Client: The target is a bacterial Mth938-like domain-containing protein.

Target sequence: MIPRIEDYSFGRIVISGKTYTSDVKIILDRIVPNWWRREGHYLHPEDIEDILASEAEVLVVGTGAYGVMKIDPAVKEACAQRGMRLEAYKTAEAVKRFNALAEAGEKVAGAFHLTC

Starting minibinder: SSEELEERIRRRADDFIEDFEYFIEYEGPDEESERVRTLRELLNALKRVADGEDAIEALERAIARAERVMPDDGFAQSIIQLARLLLERKRRRQ

Co-folded model of the target and the binder:
């Protein structure tokens, strides 16, 4: 079962009853904490190789509370090559979207920047 | 390698400092509040140690203050996690 996000605030996310204070990925039924990217506010395809190799059909990216994280256009291209749709929002909106897709039975992955 | 990890820690610390600056800009908190002063002290001490300065005791004090003043703050806890990793590495190298 894909875990649900219960709460989000600047620097803090609660997933399936556990609190995480680091950036985090959710890959179908798996939670991957301590997500360090090559560049802290810029998403590259190498930062999500595990998601790209998964069975996920949609990736929801949370770009931070203020939307500061930029996404390399190559990320969308890499997702498309895997038959995966990319959606990006500020993280509060990304959390709601992730949960909605999971509730709808979609094979969703999430990659969430928790701060700016 | 050990050099790669230390560089990643330094970059992560810089990212936290940037996060803090955006938080101040977007939220406009009282900068004289104990919460904001505590975060600033913690980040300053972290940066000093990450840059190679002899500031281990200052960082330890800043961590203790942050845990006392804001025990449930997710941003502070993330910074503390990095700070503890850095301190562990500095102790093992000495």
């Amino acid at each position: 079962m894909i875990p649900r996000i219960e709460d989000y605030s600047f620097g803090r996310i609660v997933i399936s009853g556990k609190t995480y204070t680091s950036d985090v990925k959710i890959i179908l039924d798996r939670i991957v904490p301590n997500w360090w990217r090559r560049e802290g506010h810029y998403l590259h395809p190498e930062d999500i190789e595990d998601i790209l190799a998964s069975e996920a059909e949609v990736l929801v990216v949370g770009t931070g509370a203020y939307g500061v994280m930029k996404i390399d256009p190559a990320v969308k291209e890499a997702c498309a090559q895997r038959g995966m749709r990319l959606e990006a929002y500020k993280t509060a909106e990304a959390v709601k979207r992730f949960n909605a897709l999971a509730e709808a039975g979609e094979k969703v992955a999430g990659a969430f920047h928790l701060t700016c | 390698s050990s050099e790669e990890l230390e560089e990643r820690i330094r970059r992560r610390a810089d990212d936290f400092i940037e996060d803090f600056e955006y938080f101040i800009e977007y939220e406009g908190p009282d900068e004289e509040s104990e919460r904001v002063r505590t975060l600033r002290e913690l980040l300053n001490a972290l940066k000093r140690v990450a840059d190679g300065e002899d500031a281990i005791e200052a960082l330890e004090r800043a961590i203790a203050r942050a845990e006392r003043v804001m025990p449930d703050d997710g941003f502070a806890q993330s910074i503390i996690q990095l700070a503890r990793l850095l301190l562990e590495r500095k102790r093992r190298r000495q």

Consultant: Every structure and every effect on binding here is computed, and none is measured.

Client: The binder's Arg37, in helix 2, has no lasting contact with the target. Tell me whether R37Q affects binding.

Consultant: It doesn't appear to in the prediction. Gln37 also stays clear of the target, which probably explains the tie. The starting design remains the current lead.

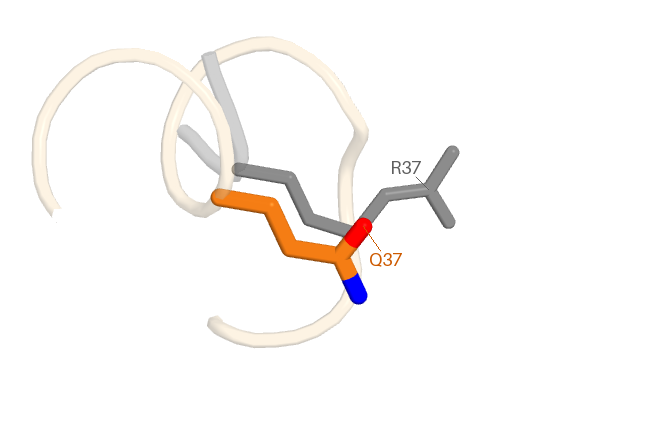
R37Q, with no target residue near enough to draw; close-ups show the old side chain in gray, the new in orange and target residues in blue. Each close-up shows one of several predicted models, with close polar atoms joined by dashes; the text follows the consensus of the predictions, so the two can differ.

Client: Tyr22, in binder helix 1, lies against the target's Tyr66, Val68 and Cys116. Does Y22E improve on the current lead?

Consultant: No, predicted binding declines sharply, and the binder's placement becomes uncertain. A charged carboxylate is probably a poor cover for this largely nonpolar patch.

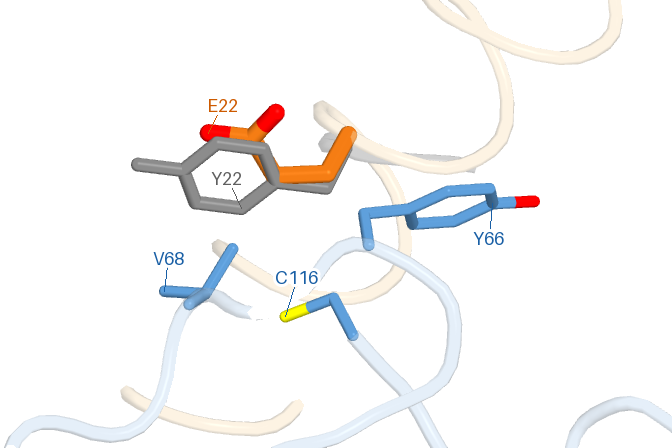
Y22E with the target's Tyr66, Val68 and Cys116.

Client: Gln77, in binder helix 4, rests on the target's Thr21. Judge Q77L: does binding drop?

Consultant: No, it is predicted to climb. Leu77 meets the same threonine, whose methyl group may suit a hydrocarbon better than an amide. Q77L joins the current lead.

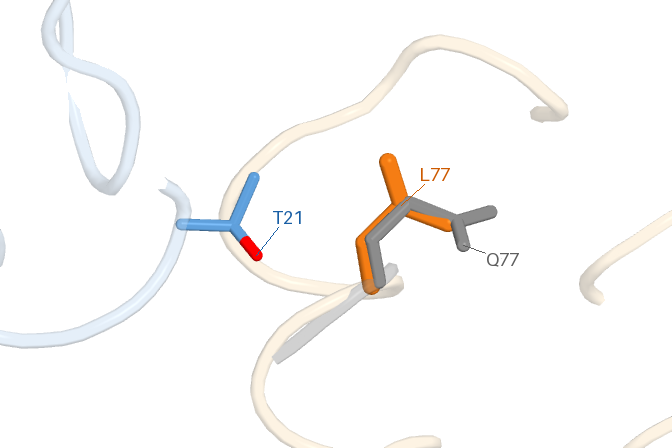
Q77L with the target's Thr21.

Client: The binder's Arg12, in helix 1, only grazes the target's Trp36. Does R12K affect binding?

Consultant: It seems to: modelled binding improves greatly. Lys12 settles against Trp36, although the binder's Ser78 stops packing against target Thr21. Lysine's slimmer, flexible chain may fit the indole ring more easily. R12K is carried forward.

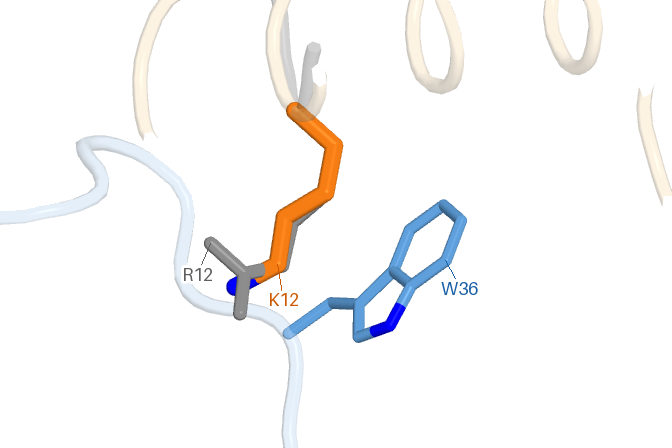
R12K with the target's Trp36.

Client: In that lead, Phe23 of helix 1 brushes the target's Phe10 and Tyr66. Does the F23Y version bind better?

Consultant: No, predicted binding declines. Tyr23 makes the same faint contacts, so they don't explain the loss. Phe23 stays.

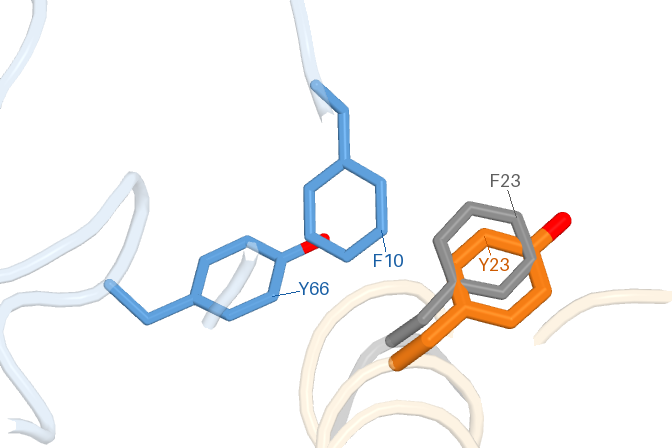
F23Y with the target's Phe10 and Tyr66.

Client: Arg8, in binder helix 1, leans on target Trp36. Does binding drop with R8F?

Consultant: Yes, it drops steeply in the model. Phe8 still meets Trp36, and the binder's Asp15 gains contact with target His41 and a hydrogen bond to the Gly40 backbone. But three binder–target pairings disappear: the packing of Glu27 with Tyr66 and Leu77 with Thr21, and Gln81's hydrogen bond to Asn34. The rigid ring may shift how the binder sits.

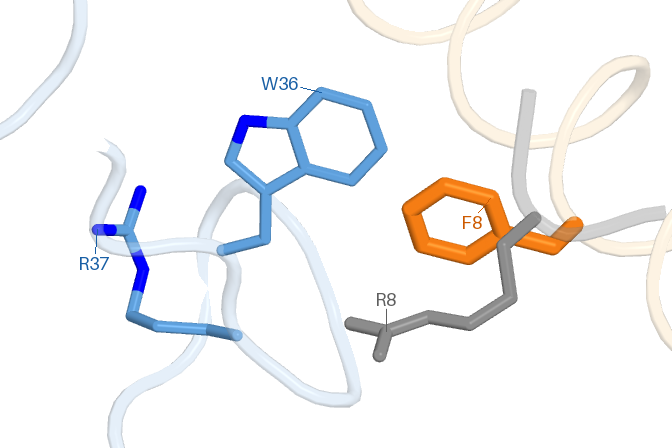
R8F with the target's Trp36 and Arg37.

Client: Tyr26, also in helix 1, sits against the target's Tyr66. Tell me whether Y26H affects binding.

Consultant: It seems to: computed binding weakens greatly. His26 holds no stable contact with the target. Its smaller, more polar ring probably cannot reproduce the tyrosine pairing.

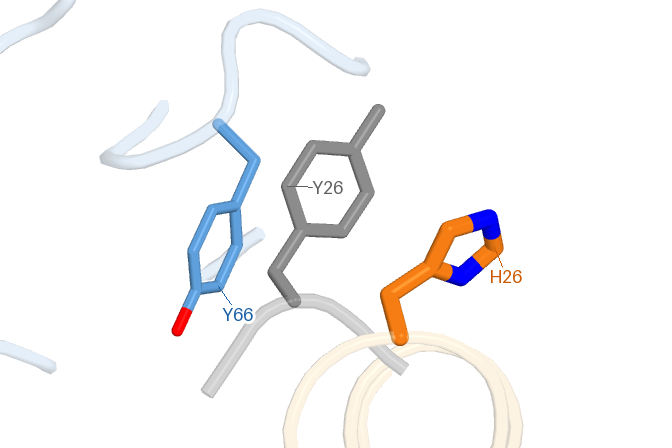
Y26H with the target's Tyr66.

Client: Phe75, in binder helix 4, nestles against target Phe10 and Thr115. Compared with the current lead, is F75Y an improvement?

Consultant: No, predicted binding falls a long way. Tyr75 keeps both partners, so the contacts leave the cause open. The added hydroxyl may be crowded, or shielded from water without a hydrogen bond in return.

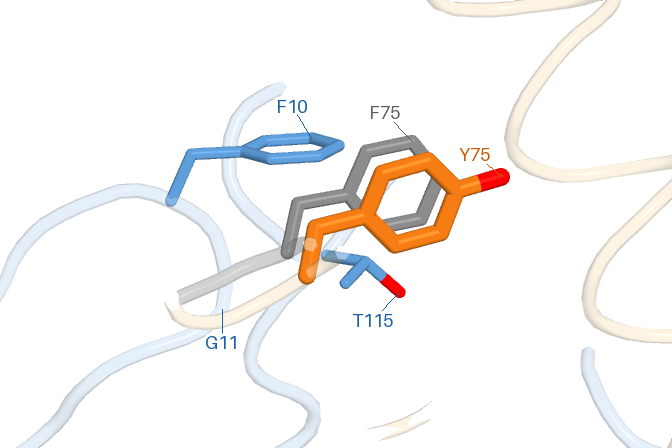
F75Y with the target's Phe10, Gly11 and Thr115.

Client: Ile9, in binder helix 1, lightly touches target Trp36. Judge I9A: does binding drop?

Consultant: Yes, the predicted drop is large. Ala9 loses that contact. Isoleucine's bulk may help enclose the tryptophan or support the binder's own helices, so even a light contact can mark a valuable residue.

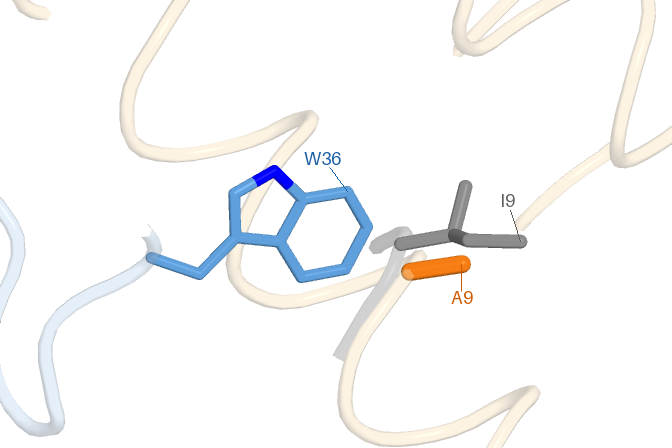
I9A with the target's Trp36.

Client: In the current lead, the binder's Tyr22 covers target Val68 and Cys116. Does Y22L affect binding?

Consultant: It doesn't appear to in the model. Leu22 covers both, though the binder's Asp19 stops packing against target Thr115. Together with the glutamate result, this suggests that nonpolar bulk matters more here than an aromatic ring. The lead keeps Tyr22.

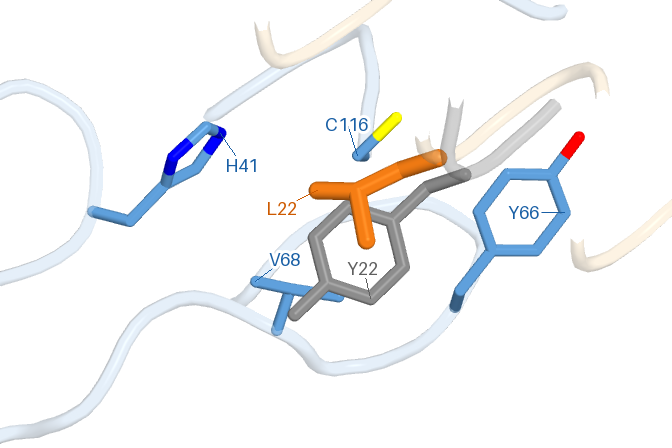
Y22L with the target's His41, Tyr66, Val68 and Cys116.

Client: Now Y26H comes with E67Q. The binder's Tyr26 contacts target Tyr66, while Glu67, in helix 3, has no regular target partner. Does the pair improve binding?

Consultant: No, computed binding declines greatly. Neither new residue holds on to the target. The binder's Gln81 gains a hydrogen bond to target Thr21, while its Glu18 stops packing against His41. Y26H alone also costs heavily, so it is the likely cause, with no evident rescue from E67Q.

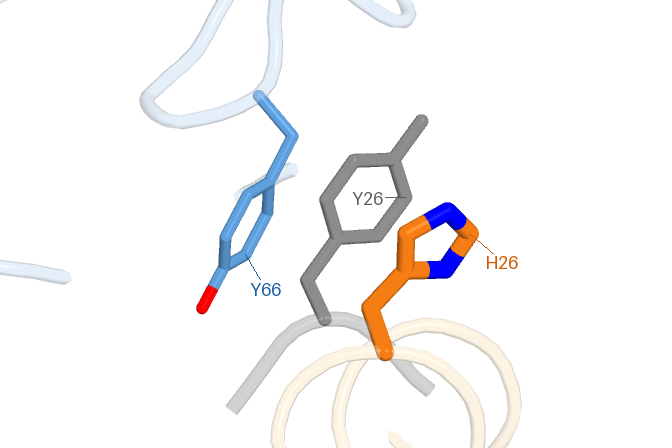
Y26H with the target's Tyr66.

Client: The binder's Leu77 rests on target Thr21. Does binding drop with L77Y?

Consultant: Yes, it is predicted to drop sharply. Tyr77 still meets Thr21, and the binder's Ser78 gains a hydrogen bond to that threonine, but Gln81 loses its bond to target Asn34. Leucine fares better than either glutamine or tyrosine, suggesting a preference for a medium-sized hydrocarbon.

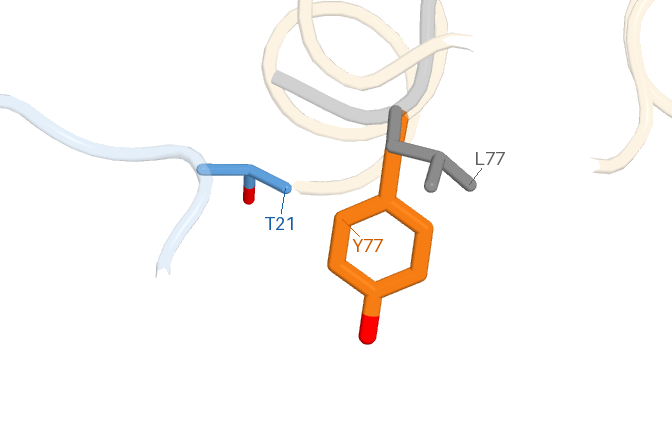
L77Y with the target's Thr21.

Client: Asp19, in binder helix 1, hydrogen-bonds to target His41 and Thr115 and fits against Thr115 and Cys116. Tell me whether D19E affects binding.

Consultant: It seems to: predicted binding weakens greatly. Glu19 keeps both bonds, adds one to target His113, and now lies against His41 and Cys116. The charge is unchanged, so the extra methylene may strain the fit. More hydrogen bonds need not mean a better design.

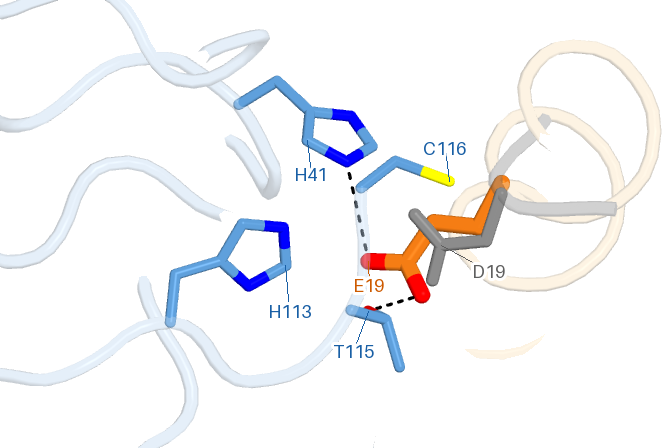
D19E with the target's His41, His113, Thr115 and Cys116.

Client: Next is G74S with L77Y, both in binder helix 4. Gly74 skims target Phe10, Gly11, Arg12 and Thr21, and Leu77 contacts Thr21. Does this version beat the current lead?

Consultant: No, modelled binding is far weaker. Ser74 presses against Gly11 and Tyr77 against Thr21. The binder's Asp15 gains contact with target Gly40, Ser78 bonds to Thr21, and Gln81 again loses Asn34. L77Y alone brings a large loss, so serine's own effect is unclear.

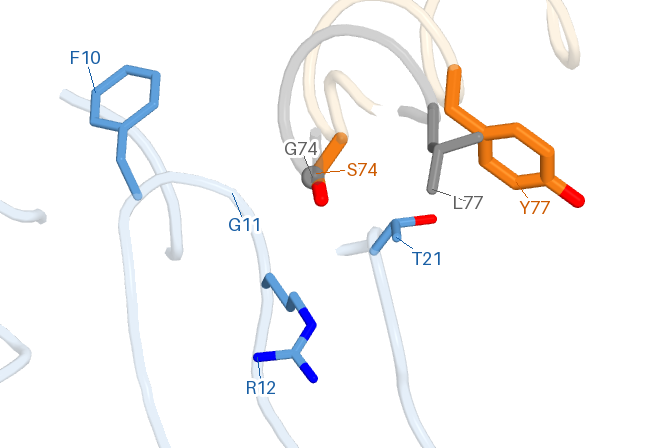
G74S and L77Y with the target's Phe10, Gly11, Arg12 and Thr21.

Client: Back to the binder's Arg8, against target Trp36. Judge R8M: does binding drop?

Consultant: Yes, it drops in the prediction, though less than with phenylalanine. Met8 keeps the contact. Both replacements remove a positive charge, so arginine may supply a cation–π attraction to the indole that nonpolar contact cannot replace.

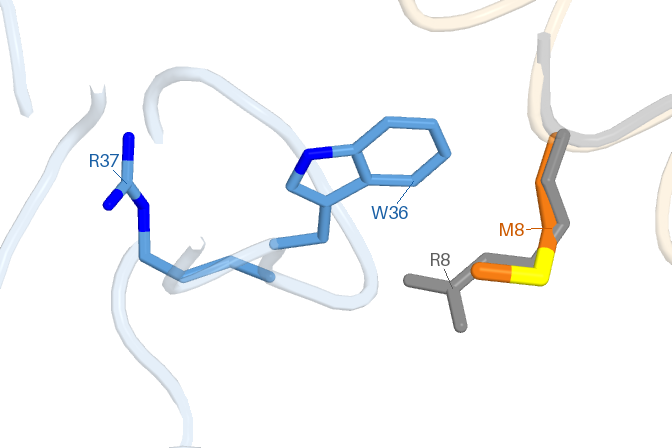
R8M with the target's Trp36 and Arg37.

Client: F23Y now comes with S78G. The binder's Phe23 brushes target Phe10 and Tyr66, and Ser78, in helix 4, hydrogen-bonds to the backbone of target Gly11 and Thr21. Does the pair affect binding?

Consultant: It seems to: predicted binding improves. Tyr23 keeps the faint contacts, while Gly78 gives up those bonds and only skims Thr21. Since F23Y alone is unfavorable, the gain probably comes from S78G or from the combination, as S78G is not tried alone. Removing the side chain may let the helix sit more comfortably. Both edits enter the current lead.

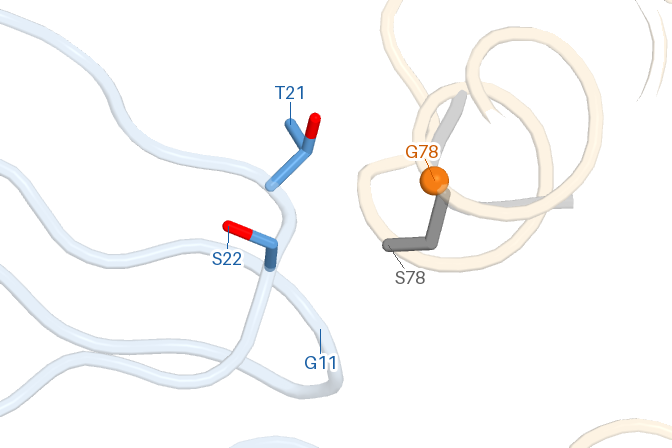
S78G with the target's Gly11, Thr21 and Ser22.

Client: Gln81, in binder helix 4, hydrogen-bonds to target Asn34. Is the Q81E version an improvement?

Consultant: No, predicted binding is on a par. Glu81 bonds to target Thr21 instead, perhaps an even trade. Gln81 stays.

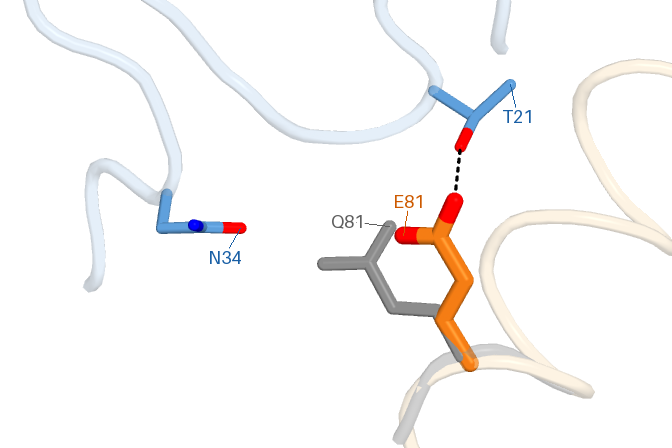
Q81E with the target's Thr21 and Asn34.

Client: Which design is best overall?

Consultant: The one carrying R12K, F23Y, Q77L and S78G. It is predicted to bind far better than the start, with a confidently modelled interface.

Final sequence: SSEELEERIRRKADDFIEDFEYYIEYEGPDEESERVRTLRELLNALKRVADGEDAIEALERAIARAERVMPDDGFALGIIQLARLLLERKRRRQ

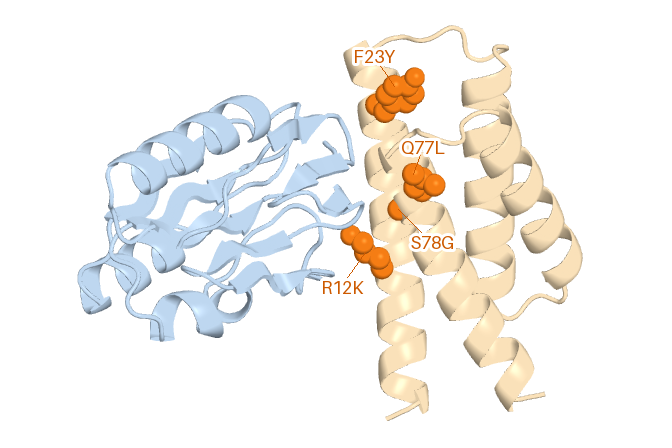
The final complex, with the target in pale blue, the binder in pale orange and side chains that differ from the start as orange spheres.

Client: What does this target want from a binder?

Consultant: The predictions favor an interface carried by helices 1 and 4, mostly against target loops. Around the target's Trp36, they favor positive side chains on Arg8 and Lys12 and nonpolar bulk on Ile9, with Leu82 also in contact. The target's His41 and Thr115 suit the short acid Asp19, with Glu18 also bonding to His41. Its Val68 and Cys116 take tyrosine or leucine at binder position 22, and its Tyr66 prefers Tyr26, with Glu27 adding a hydrogen bond.

In helix 4, they favor Phe75 against target Phe10 and Thr115, Leu77 against Thr21, and Gly78, at least alongside Tyr23. Position 81 accepts glutamine or glutamate.

They argue against removing the charge at 8, shrinking 9, lengthening 19, or placing an acid at 22, histidine at 26, or tyrosine at 75 or 77.